Mutating a minibinder against a Bacillales phosphatase

The starting design is an 87-residue helical minibinder set against a protein-serine/threonine phosphatase from Bacillales. All structures and binding effects described here are computed, and none is measured.

Target sequence: MEIAMKSHVGRVRQVNEDYYACVTDLNGRVLAIVADGMGGHQAGDIASRLAVERIVKELRHLDGDLEAEDVREQLMNAVLLANKEVYEYATEHPECSGMGTTVVAALFDQSSVITAHIGDSRLYFYNQDGLVMKTEDHSLVNELVKSGQITAEEASVHPHRNVIMRSLGTEPDVLIDLGQFEWSEGDVVLICSDGLSNKVSHPSIEETLQKQISLQAKVDGLVQEALDAGGEDNITLVAVRNTLDAGQKEG

Starting binder sequence: MLNRVLQIYLKDLEKLIKEGKLKKDPQEIVNFLKRKGIFENFDKKEAIWILYRILAKLFELKKEGIKVSEKFIKAVLKIIDEVIKEF

Predicted structure:
Amino acid sequence: MEIAMKSHVGRVRQVNEDYYACVTDLNGRVLAIVADGMGGHQAGDIASRLAVERIVKELRHLDGDLEAEDVREQLMNAVLLANKEVYEYATEHPECSGMGTTVVAALFDQSSVITAHIGDSRLYFYNQDGLVMKTEDHSLVNELVKSGQITAEEASVHPHRNVIMRSLGTEPDVLIDLGQFEWSEGDVVLICSDGLSNKVSHPSIEETLQKQISLQAKVDGLVQEALDAGGEDNITLVAVRNTLDAGQKEG
Amino acid sequence: MLNRVLQIYLKDLEKLIKEGKLKKDPQEIVNFLKRKGIFENFDKKEAIWILYRILAKLFELKKEGIKVSEKFIKAVLKIIDEVIKEF
């Protein structure tokens, strides 16, 4: 599989509280994670780092022969353990009270993508049919739209549009959204923090992914586009392209 | 501290909703918040943060299939907006 990654503190923030990982040696699978940390006194960078490191640790020995249902369960359990660790850390360190992080974690094999997410970081899927967002933001305004209390148009200008309703580590129990979809050779998954998605529109992301350039150049270009649009937040991207491991073919 | 107090409030709210003790009147969620002393015991930022976490709990319970009145959600949002306006 082809991997591209970039994280940038942005033009305004002094600390990068995003964290990410991509692990390519999981018995025929790849693990990609993006976490967007939050909390005062740089507690957000502790939260995102602890979450990502715990998930990687729990999945390091993932059995390559597991069925998809068992892989989903192990991913879910890894995220639950990460939630517990961040929550307990904040309890033991009062300066970190209220810290938490978003998380998007994805496990890739040649035919499928298994996902877990909490918060408003996103996973996009790109194939010949275009770009689709596979996650739903755990935001106040998204909950209000889903419940029919406001329209999608009202959500974009809502006074509370930046409020998230779920994060990892802020409560002892957390509800995790699990997903699964099929993907094929040439398809791309893009995982990002909201520093990208708040600045670069869905059509602009799609346009960049369509270009005939390397995956890393696409990721670099998207980060630069977010910086050019203000760069107010930390910006983190991990992209994975489905490729044949033994079948590298020259045109 | 704030996280521990919040968990107590969320547990109490969840219990009342599941037992059907917060009926249909949006004033009942307002009365719950007053009984907890949110506006007496916490500063403005803390109170707003607690109110957002209460909204998150209400949406979580709805997703679990528990009937949560939309009027409760609107009442909490109205309170948040009123608190924000006072600065």
């Amino acid at each position: 599989m082809e991997i591209a990654m970039k994280s940038h503190v942005g033009r305004v923030r002094q600390v990068n509280e995003d964290y990410y990982a991509c692990v390519t040696d999981l018995n025929g699978r790849v693990l990609a994670i993006v976490a967007d940390g939050m909390g005062g006194h740089q507690a957000g960078d502790i939260a995102s780092r602890l979450a990502v490191e715990r998930i990687v640790k729990e999945l390091r020995h993932l059995d390559g022969d597991l069925e998809a249902e068992d892989v989903r369960e192990q991913l879910m359990n890894a995220v639950l353990l990460a939630n517990k660790e961040v929550y307990e850390y904040a309890t033991e360190h009062p300066e970190c009270s209220g810290m938490g992080t978003t998380v998007v974690a994805a496990l890739f094999d040649q035919s499928s993508v298994i996902t877990a997410h909490i918060g408003d970081s996103r996973l996009y899927f790109y194939n010949q049919d275009g770009l689709v967002m596979k996650t739903e933001d755990h935001s106040l305004v998204n909950e209000l739209v889903k419940s029919g209390q406001i329209t999608a148009e009202e959500a974009s200008v809502h006074p509370h549009r930046n409020v998230i309703m779920r994060s990892l580590g802020t409560e002892p129990d957390v509800l995790i959204d699990l997903g699964q979809f099929e993907w094929s050779e040439g398809d791309v998954v893009l995982i990002c923090s909201d520093g990208l998605s708040n600045k670069v529109s869905h059509p602009s992301i799609e346009e960049t992914l369509q270009k005939q350039i390397s995956l890393q150049a696409k990721v670099d270009g998207l980060v630069q586009e977010a910086l050019d649009a203000g760069g107010e937040d930390n910006i983190t991207l991990v992209a994975v392209r489905n490729t044949l491991d033994a079948g590298q073919k020259e045109g | 501290m704030l996280n521990r107090v919040l968990q107590i409030y969320l547990k109490d709210l969840e219990k009342l909703i599941k037992e059907g003790k917060l009926k249909k009147d949006p004033q009942e969620i307002v009365n719950f918040l007053k009984r907890k002393g949110i506006f007496e015991n916490f500063d403005k930022k803390e109170a707003i943060w607690i109110l957002y976490r209460i909204l998150a709990k209400l949406f979580e319970l709805k997703k679990e299939g528990i009937k949560v009145s939309e009027k409760f959600i609107k009442a909490v949002l109205k309170i948040i907006d009123e608190v924000i306006k006072e600065f």

Binder helix 3 lies across the target, with Y52, L55, A56 and F59 covering a largely hydrophobic patch that includes target L140, V163 and M165. Further along, binder E60 sits near target E171, and binder K63 near target R166 and D177. Helix 4 places L77 against target L140 and L144 and hydrogen-bonds to target H160 through D81, while Q7 of helix 1 rests on target P172.

Mutations are always in the binder. Each mutant is made from, and compared with, the reference: the best design so far, initially the starting one.

What is the net effect on binding of E60R? Prediction: a large gain. In helix 3, E60 holds a negative charge near target E171. Arginine instead forms a salt bridge with target D173 and lies against L175, so the gain probably comes from turning repulsion into attraction on an acidic loop. Elsewhere, binder N3 gains packing on target Y87 and binder K74 leaves target Q149. This mutant becomes the reference.

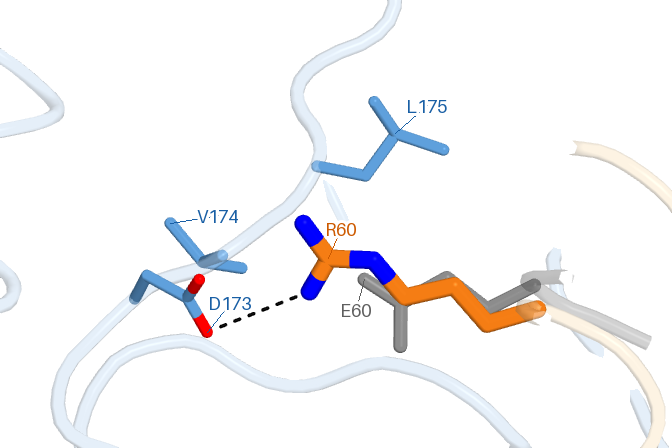
E60R near target D173, V174 and L175, with the old side chain gray, the new one orange and target residues blue, as in all the close-ups. Only one of the repeated predictions is pictured each time, with dashes for its possible hydrogen bonds; a bond that most other predictions lack is treated as absent in the text.

Is the binder worse after M1V/Y52V/A56V/E70Q? Prediction: yes, far worse. The mutant finds no reliable placement. In the reference, Y52 packs on target H160 and V163 and hydrogen-bonds to H160, which valine's side chain cannot do. A larger residue at 56 might also crowd target M165, though neither cause is isolated. The reference stays.

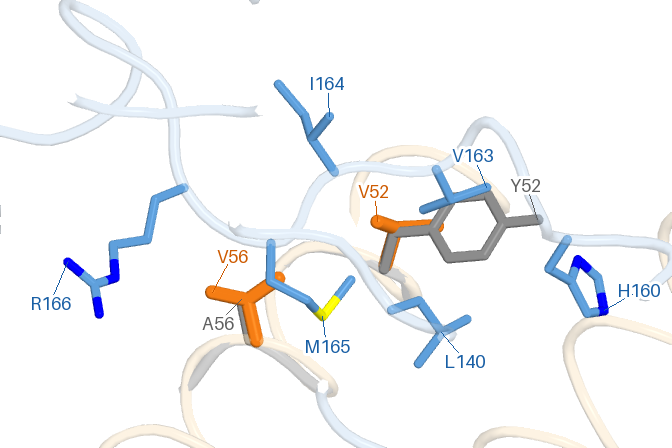
Y52V and A56V laid onto the reference pose, near target L140, H160, V163 and M165.

Is my colleague right that L2I/I73Y/D81E binds more poorly than the reference? Prediction: yes, much more poorly. Positions 2 and 73 only graze target S97 and Q149, before and after. In helix 4, the longer E81 loses the hydrogen bond that D81 makes to target H160, and binder N3 slips off target Y87. The lost bond is a plausible cause, but it is not tested alone.

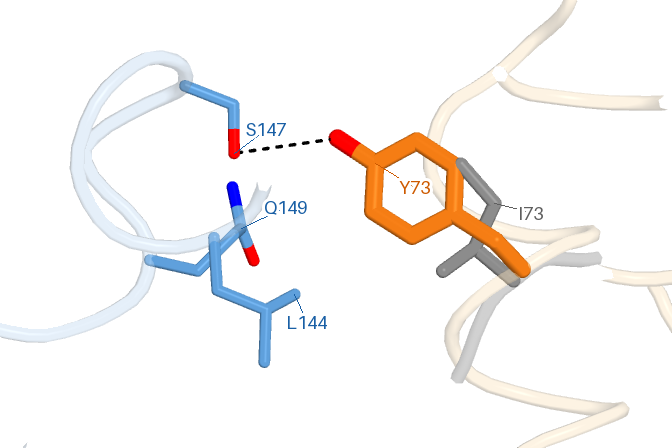
I73Y beside target L144, S147 and Q149.

How does N3H/R4K/F59L/D81E change binding overall? Prediction: a large loss. No dependable complex emerges. The mutant replaces N3, which hydrogen-bonds to target S97 and the G98 backbone, and shrinks F59, which covers target L140, E143 and M165. It also repeats D81E, so there are several possible causes.

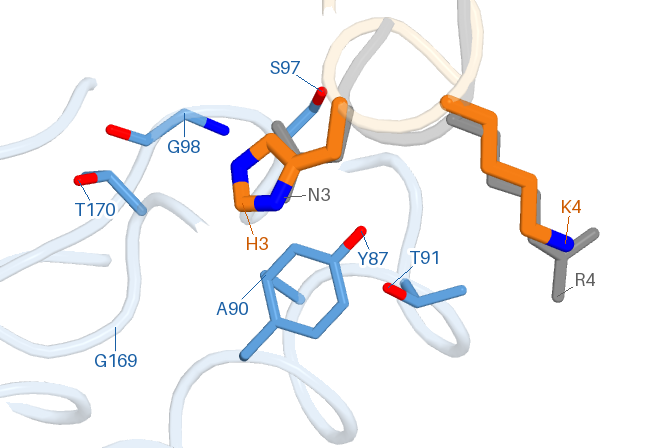
N3H and R4K near target Y87, T91, S97 and G98.

Does Q7M/L10I/F59W/K63E make a worse binder? Prediction: yes, by a wide margin. The binder's position becomes uncertain. K63E should relieve repulsion from target R166, but tryptophan may be too bulky for the site that F59 occupies. Q7, which rests on target E171 and P172, changes too, so the effects cannot be separated.

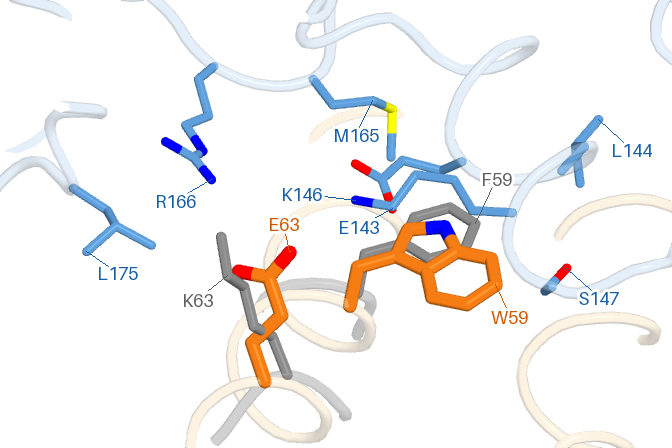
F59W and K63E near target E143, L144, M165 and R166.

Is it true, as my colleague thinks, that L10K weakens binding? Prediction: yes, it binds more weakly. L10 in helix 1 only brushes target E171, whereas lysine forms a salt bridge with it. That apparently favorable contact does not explain the loss, and it shows that a new charge pair need not improve a design.

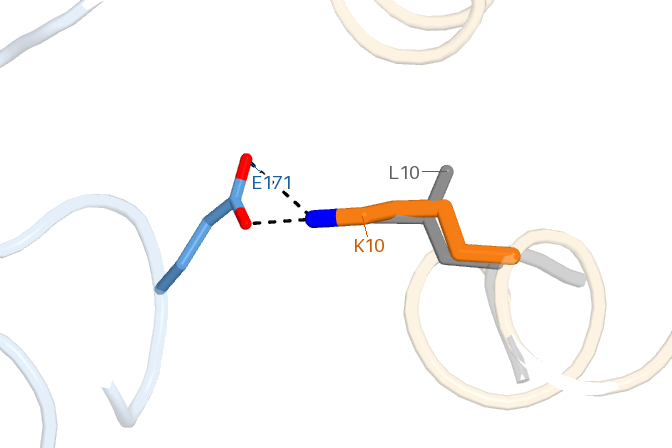
L10K beside target E171.

What is the net effect of N3Q/Q7Y/L10P/R60L? Prediction: a large loss of binding. Q3 and Y7 keep much the same partners as the residues they replace. L60, however, gives up the salt bridge to target D173 and hardly reaches L175, while binder Y52 stops packing on target H160. P10 has no lasting target contact and may distort helix 1. Either R60L or L10P could account for much of the loss.

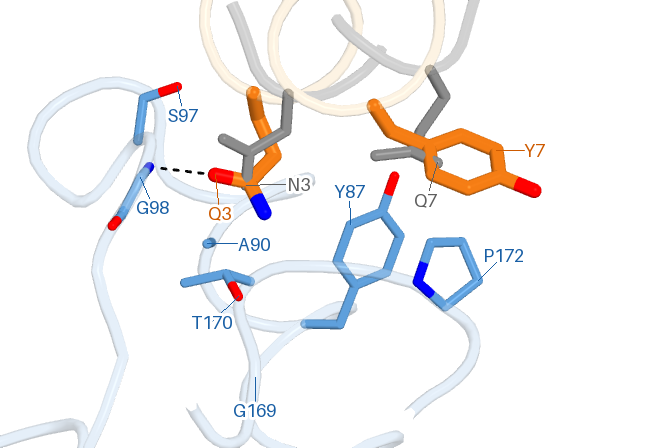
N3Q and Q7Y near target Y87, S97, G98 and P172.

Is the binder worse after L2H/F59P/R60K? Prediction: yes, much worse. The model cannot place it with confidence. Lysine keeps the positive charge at 60, but proline removes the ring that covers target L140, E143 and M165, and probably disrupts helix 3. Whether lysine alone could replace arginine remains open.

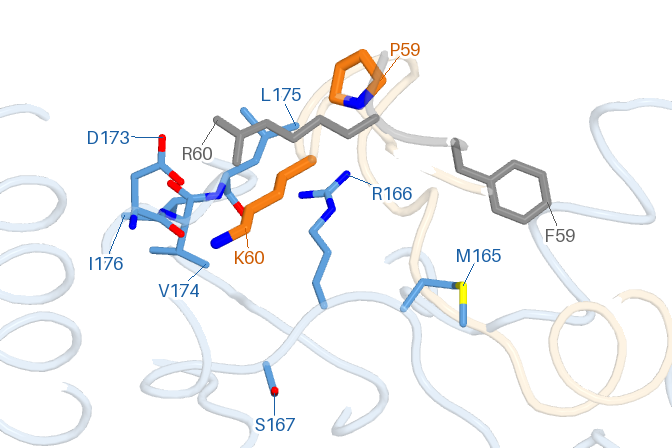
F59P and R60K laid onto the reference pose, near target M165, R166, D173 and L175.

My colleague expects R4L/R53L/K62H/I73Y to bind more poorly; is that so? Prediction: yes, far more poorly. No convincing arrangement appears. R53 in helix 3 hydrogen-bonds to the backbone of target I164 and M165, and leucine has no side-chain donor to replace it. R4 packs on target T91, while K62 and I73 are peripheral. R53L is a reasonable suspect, though unproven.

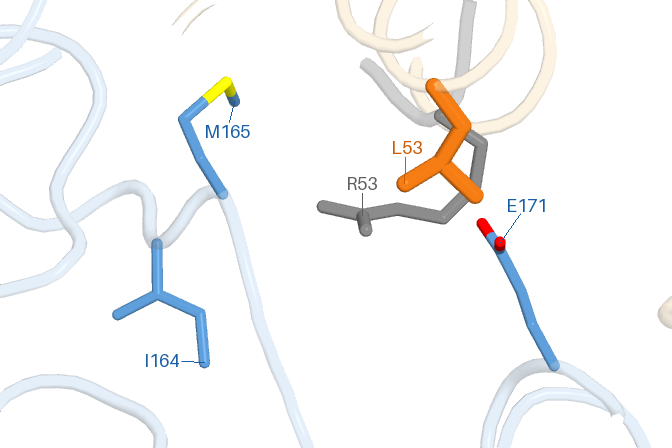
R53L laid onto the reference pose, near target I164, M165 and E171.

What does R4Y/R53N/L77V do to binding overall? Prediction: a large net loss. The binding geometry is again unresolved. Asparagine can donate hydrogen bonds but may be too short to reach the target backbone from position 53. Valine offers less surface than L77 to target L140 and L144, and the contact of R4 with target T91 is also at stake.

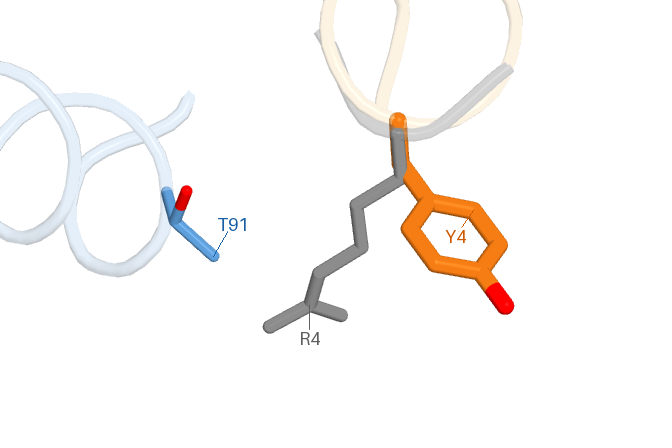
R4Y laid onto the reference pose, beside target T91.

Does N3V/R60D/K63Q/L77K leave a worse binder? Prediction: yes, a far worse one. The mutant has no well-defined position on the target. Valine lacks the polar side chain of N3, D60 would bring a negative charge toward target D173, and K77 would put a charge against target leucines. Any of these could outweigh relief of the repulsion between binder K63 and target R166.

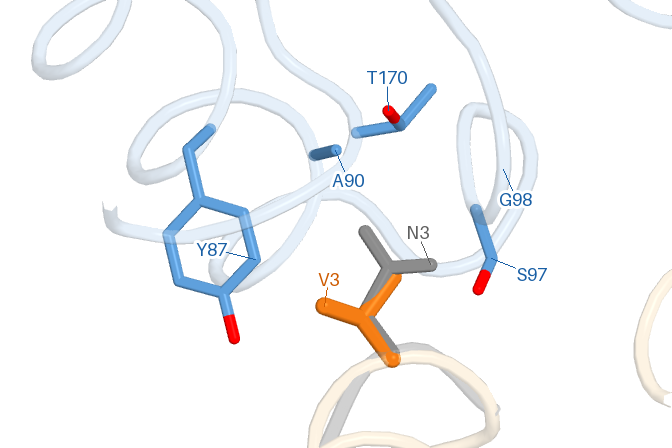
N3V laid onto the reference pose, near target Y87, S97 and G98.

Is my colleague right that L77Y binds more poorly? Prediction: yes, much more poorly. This mutation alone leaves the complex uncertain. L77 in helix 4 nestles against target L140 and L144, a site that apparently suits a compact aliphatic side chain better than a large ring with a polar tip.

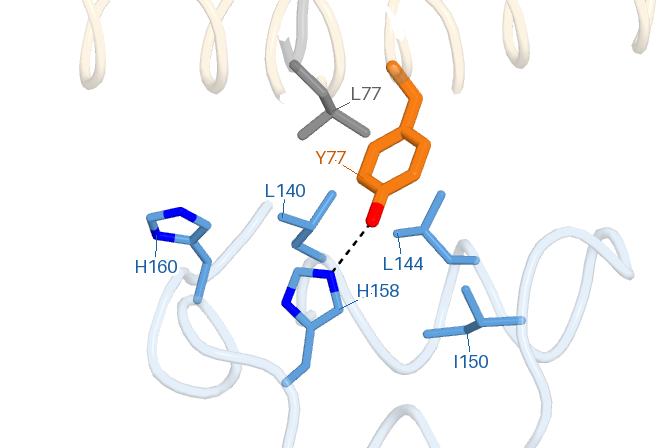
L77Y near target L140, L144, I150 and H160.

What is the net effect of L2V/W49L/A56T/F59D? Prediction: a large loss of binding. No trustworthy docking results. W49 lies on target G98, A56 on target M165, and F59 across target L140, E143 and M165. Aspartate at 59 seems especially unsuitable among hydrophobic groups and a glutamate, but the other helix 3 mutations may contribute.

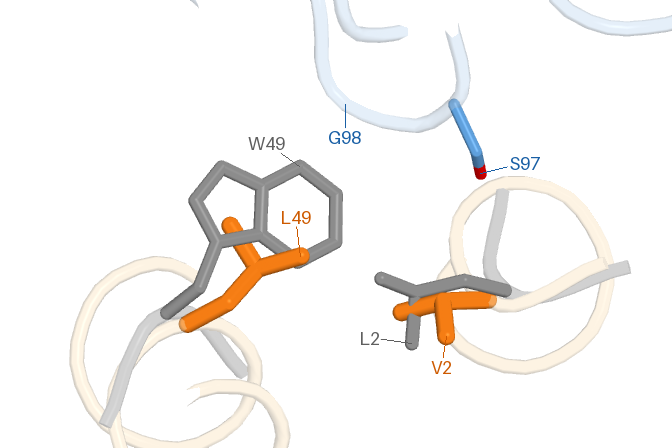
W49L and L2V laid onto the reference pose, near target S97 and G98.

Is the binder worse after N3E/K11E/L33I/E86N? Prediction: yes, it binds worse. E3 keeps the hydrogen bonds to target S97 and G98 and the packing on Y87, and it also reaches T91. The other positions have no persistent target contact before or after. The contacts leave this loss unexplained, and E60R remains the reference.

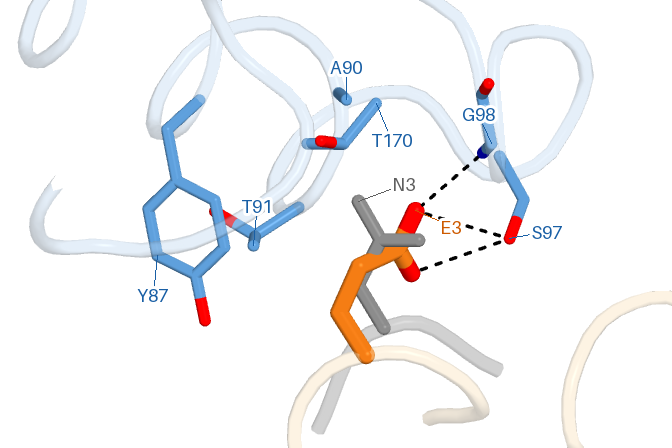
N3E near target Y87, T91, S97 and G98.

Is it true, as my colleague thinks, that K57R/E70N/I80V binds more poorly? Prediction: no, it binds more strongly. K57 in helix 3 has no regular partner, but R57 forms a salt bridge with target E171. In helix 4, N70 keeps the hydrogen bond to target Q149, packs against it and adds a bond to the target S147 backbone. Position 80 still just skims target H160. R57 and N70 are both plausible contributors, and all three mutations enter the reference.

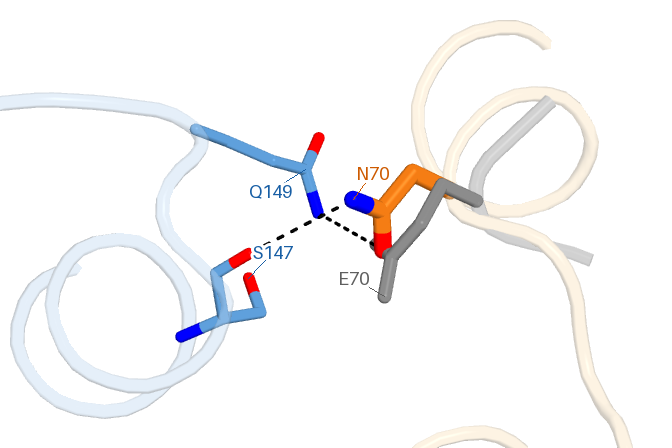
E70N beside target S147 and Q149.

How does L10H change binding overall? Prediction: essentially no net effect. Histidine turns a glancing contact with target E171 into a hydrogen bond. Elsewhere, binder L6 packs on target E171, binder R53 bonds to the target M165 backbone and binder R57 pairs with target D173. As with L10K, a closer contact with E171 from this position brings no predicted benefit. L10H is not kept.

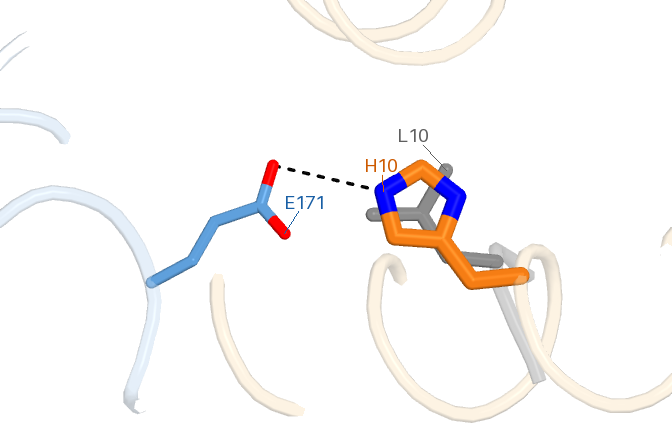
L10H beside target E171.

Does M1S/R4K/K23G/F72D make a worse binder? Prediction: no, it binds better. S1 loses a faint contact with target S97, K4 gains one with target T91, and positions 23 and 72 have no consistent target contact. Binder F59 now also packs on target L144, and binder K74 returns to target Q149. The effect may be indirect, and no single mutation can be credited. All four enter the reference.

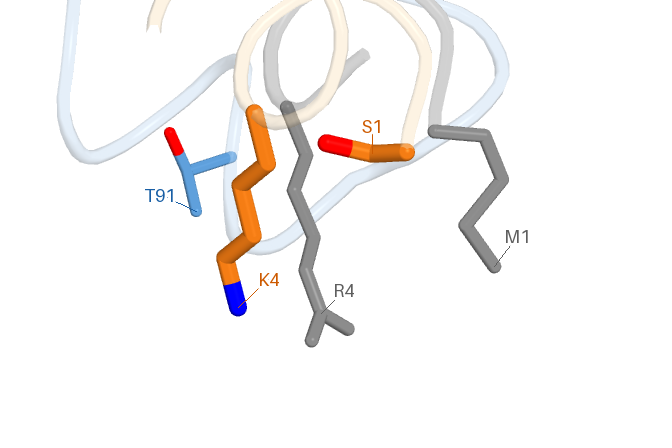
R4K and M1S near target T91.

Is my colleague right that L77E weakens binding? Prediction: yes, greatly. The mutant cannot be positioned reliably. In this reference, L77 only lightly touches target L140, L144 and H160, yet a carboxylate beside those leucines is probably costly. Together with L77Y, this suggests that even a light contact can be selective. The reference stays.

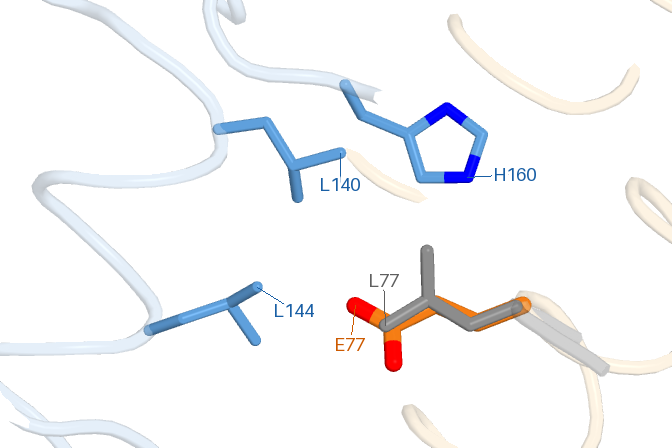
L77E laid onto the reference pose, near target L140, L144 and H160.

The best design overall carries M1S/R4K/K23G/K57R/E60R/E70N/F72D/I80V. It is predicted to bind far better than the starting design, with a confidently modelled interface.

Final binder sequence: SLNKVLQIYLKDLEKLIKEGKLGKDPQEIVNFLKRKGIFENFDKKEAIWILYRILARLFRLKKEGIKVSNKDIKAVLKIVDEVIKEF

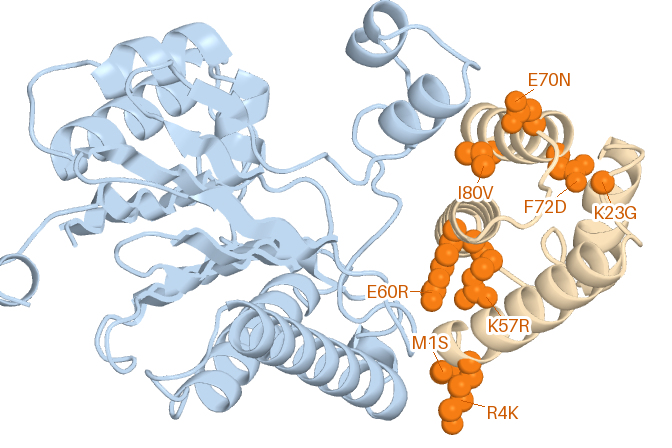
The final complex, with the target pale blue, the binder pale orange and side chains that differ from the start as orange spheres.

The predictions favor a hydrophobic center with positive charge facing the target's acidic loop. Arginine at binder position 60, against target D173 and L175, has the clearest support, and R57, paired with target E171, belongs to another improved mutant. In the center, binder Y52, L55, A56 and F59 cover target L140, L144, V163 and M165, which suggests keeping the aromatic rings and the small residue at 56. Binder position 77 favors leucine over both tyrosine and glutamate.

Around this center, the favored design uses binder side chains able to hydrogen-bond: N3 to target S97 and G98, R53 to the target I164 backbone, and Y52 and D81 to target H160. Binder N70 and K74 rest on target Q149. Most of these positions are tested only in combination, if at all, so their individual importance is uncertain. The predictions argue against negative charge at binder position 60, bulk or charge at 77 and lysine at 10, and less directly against proline within the contacting helices.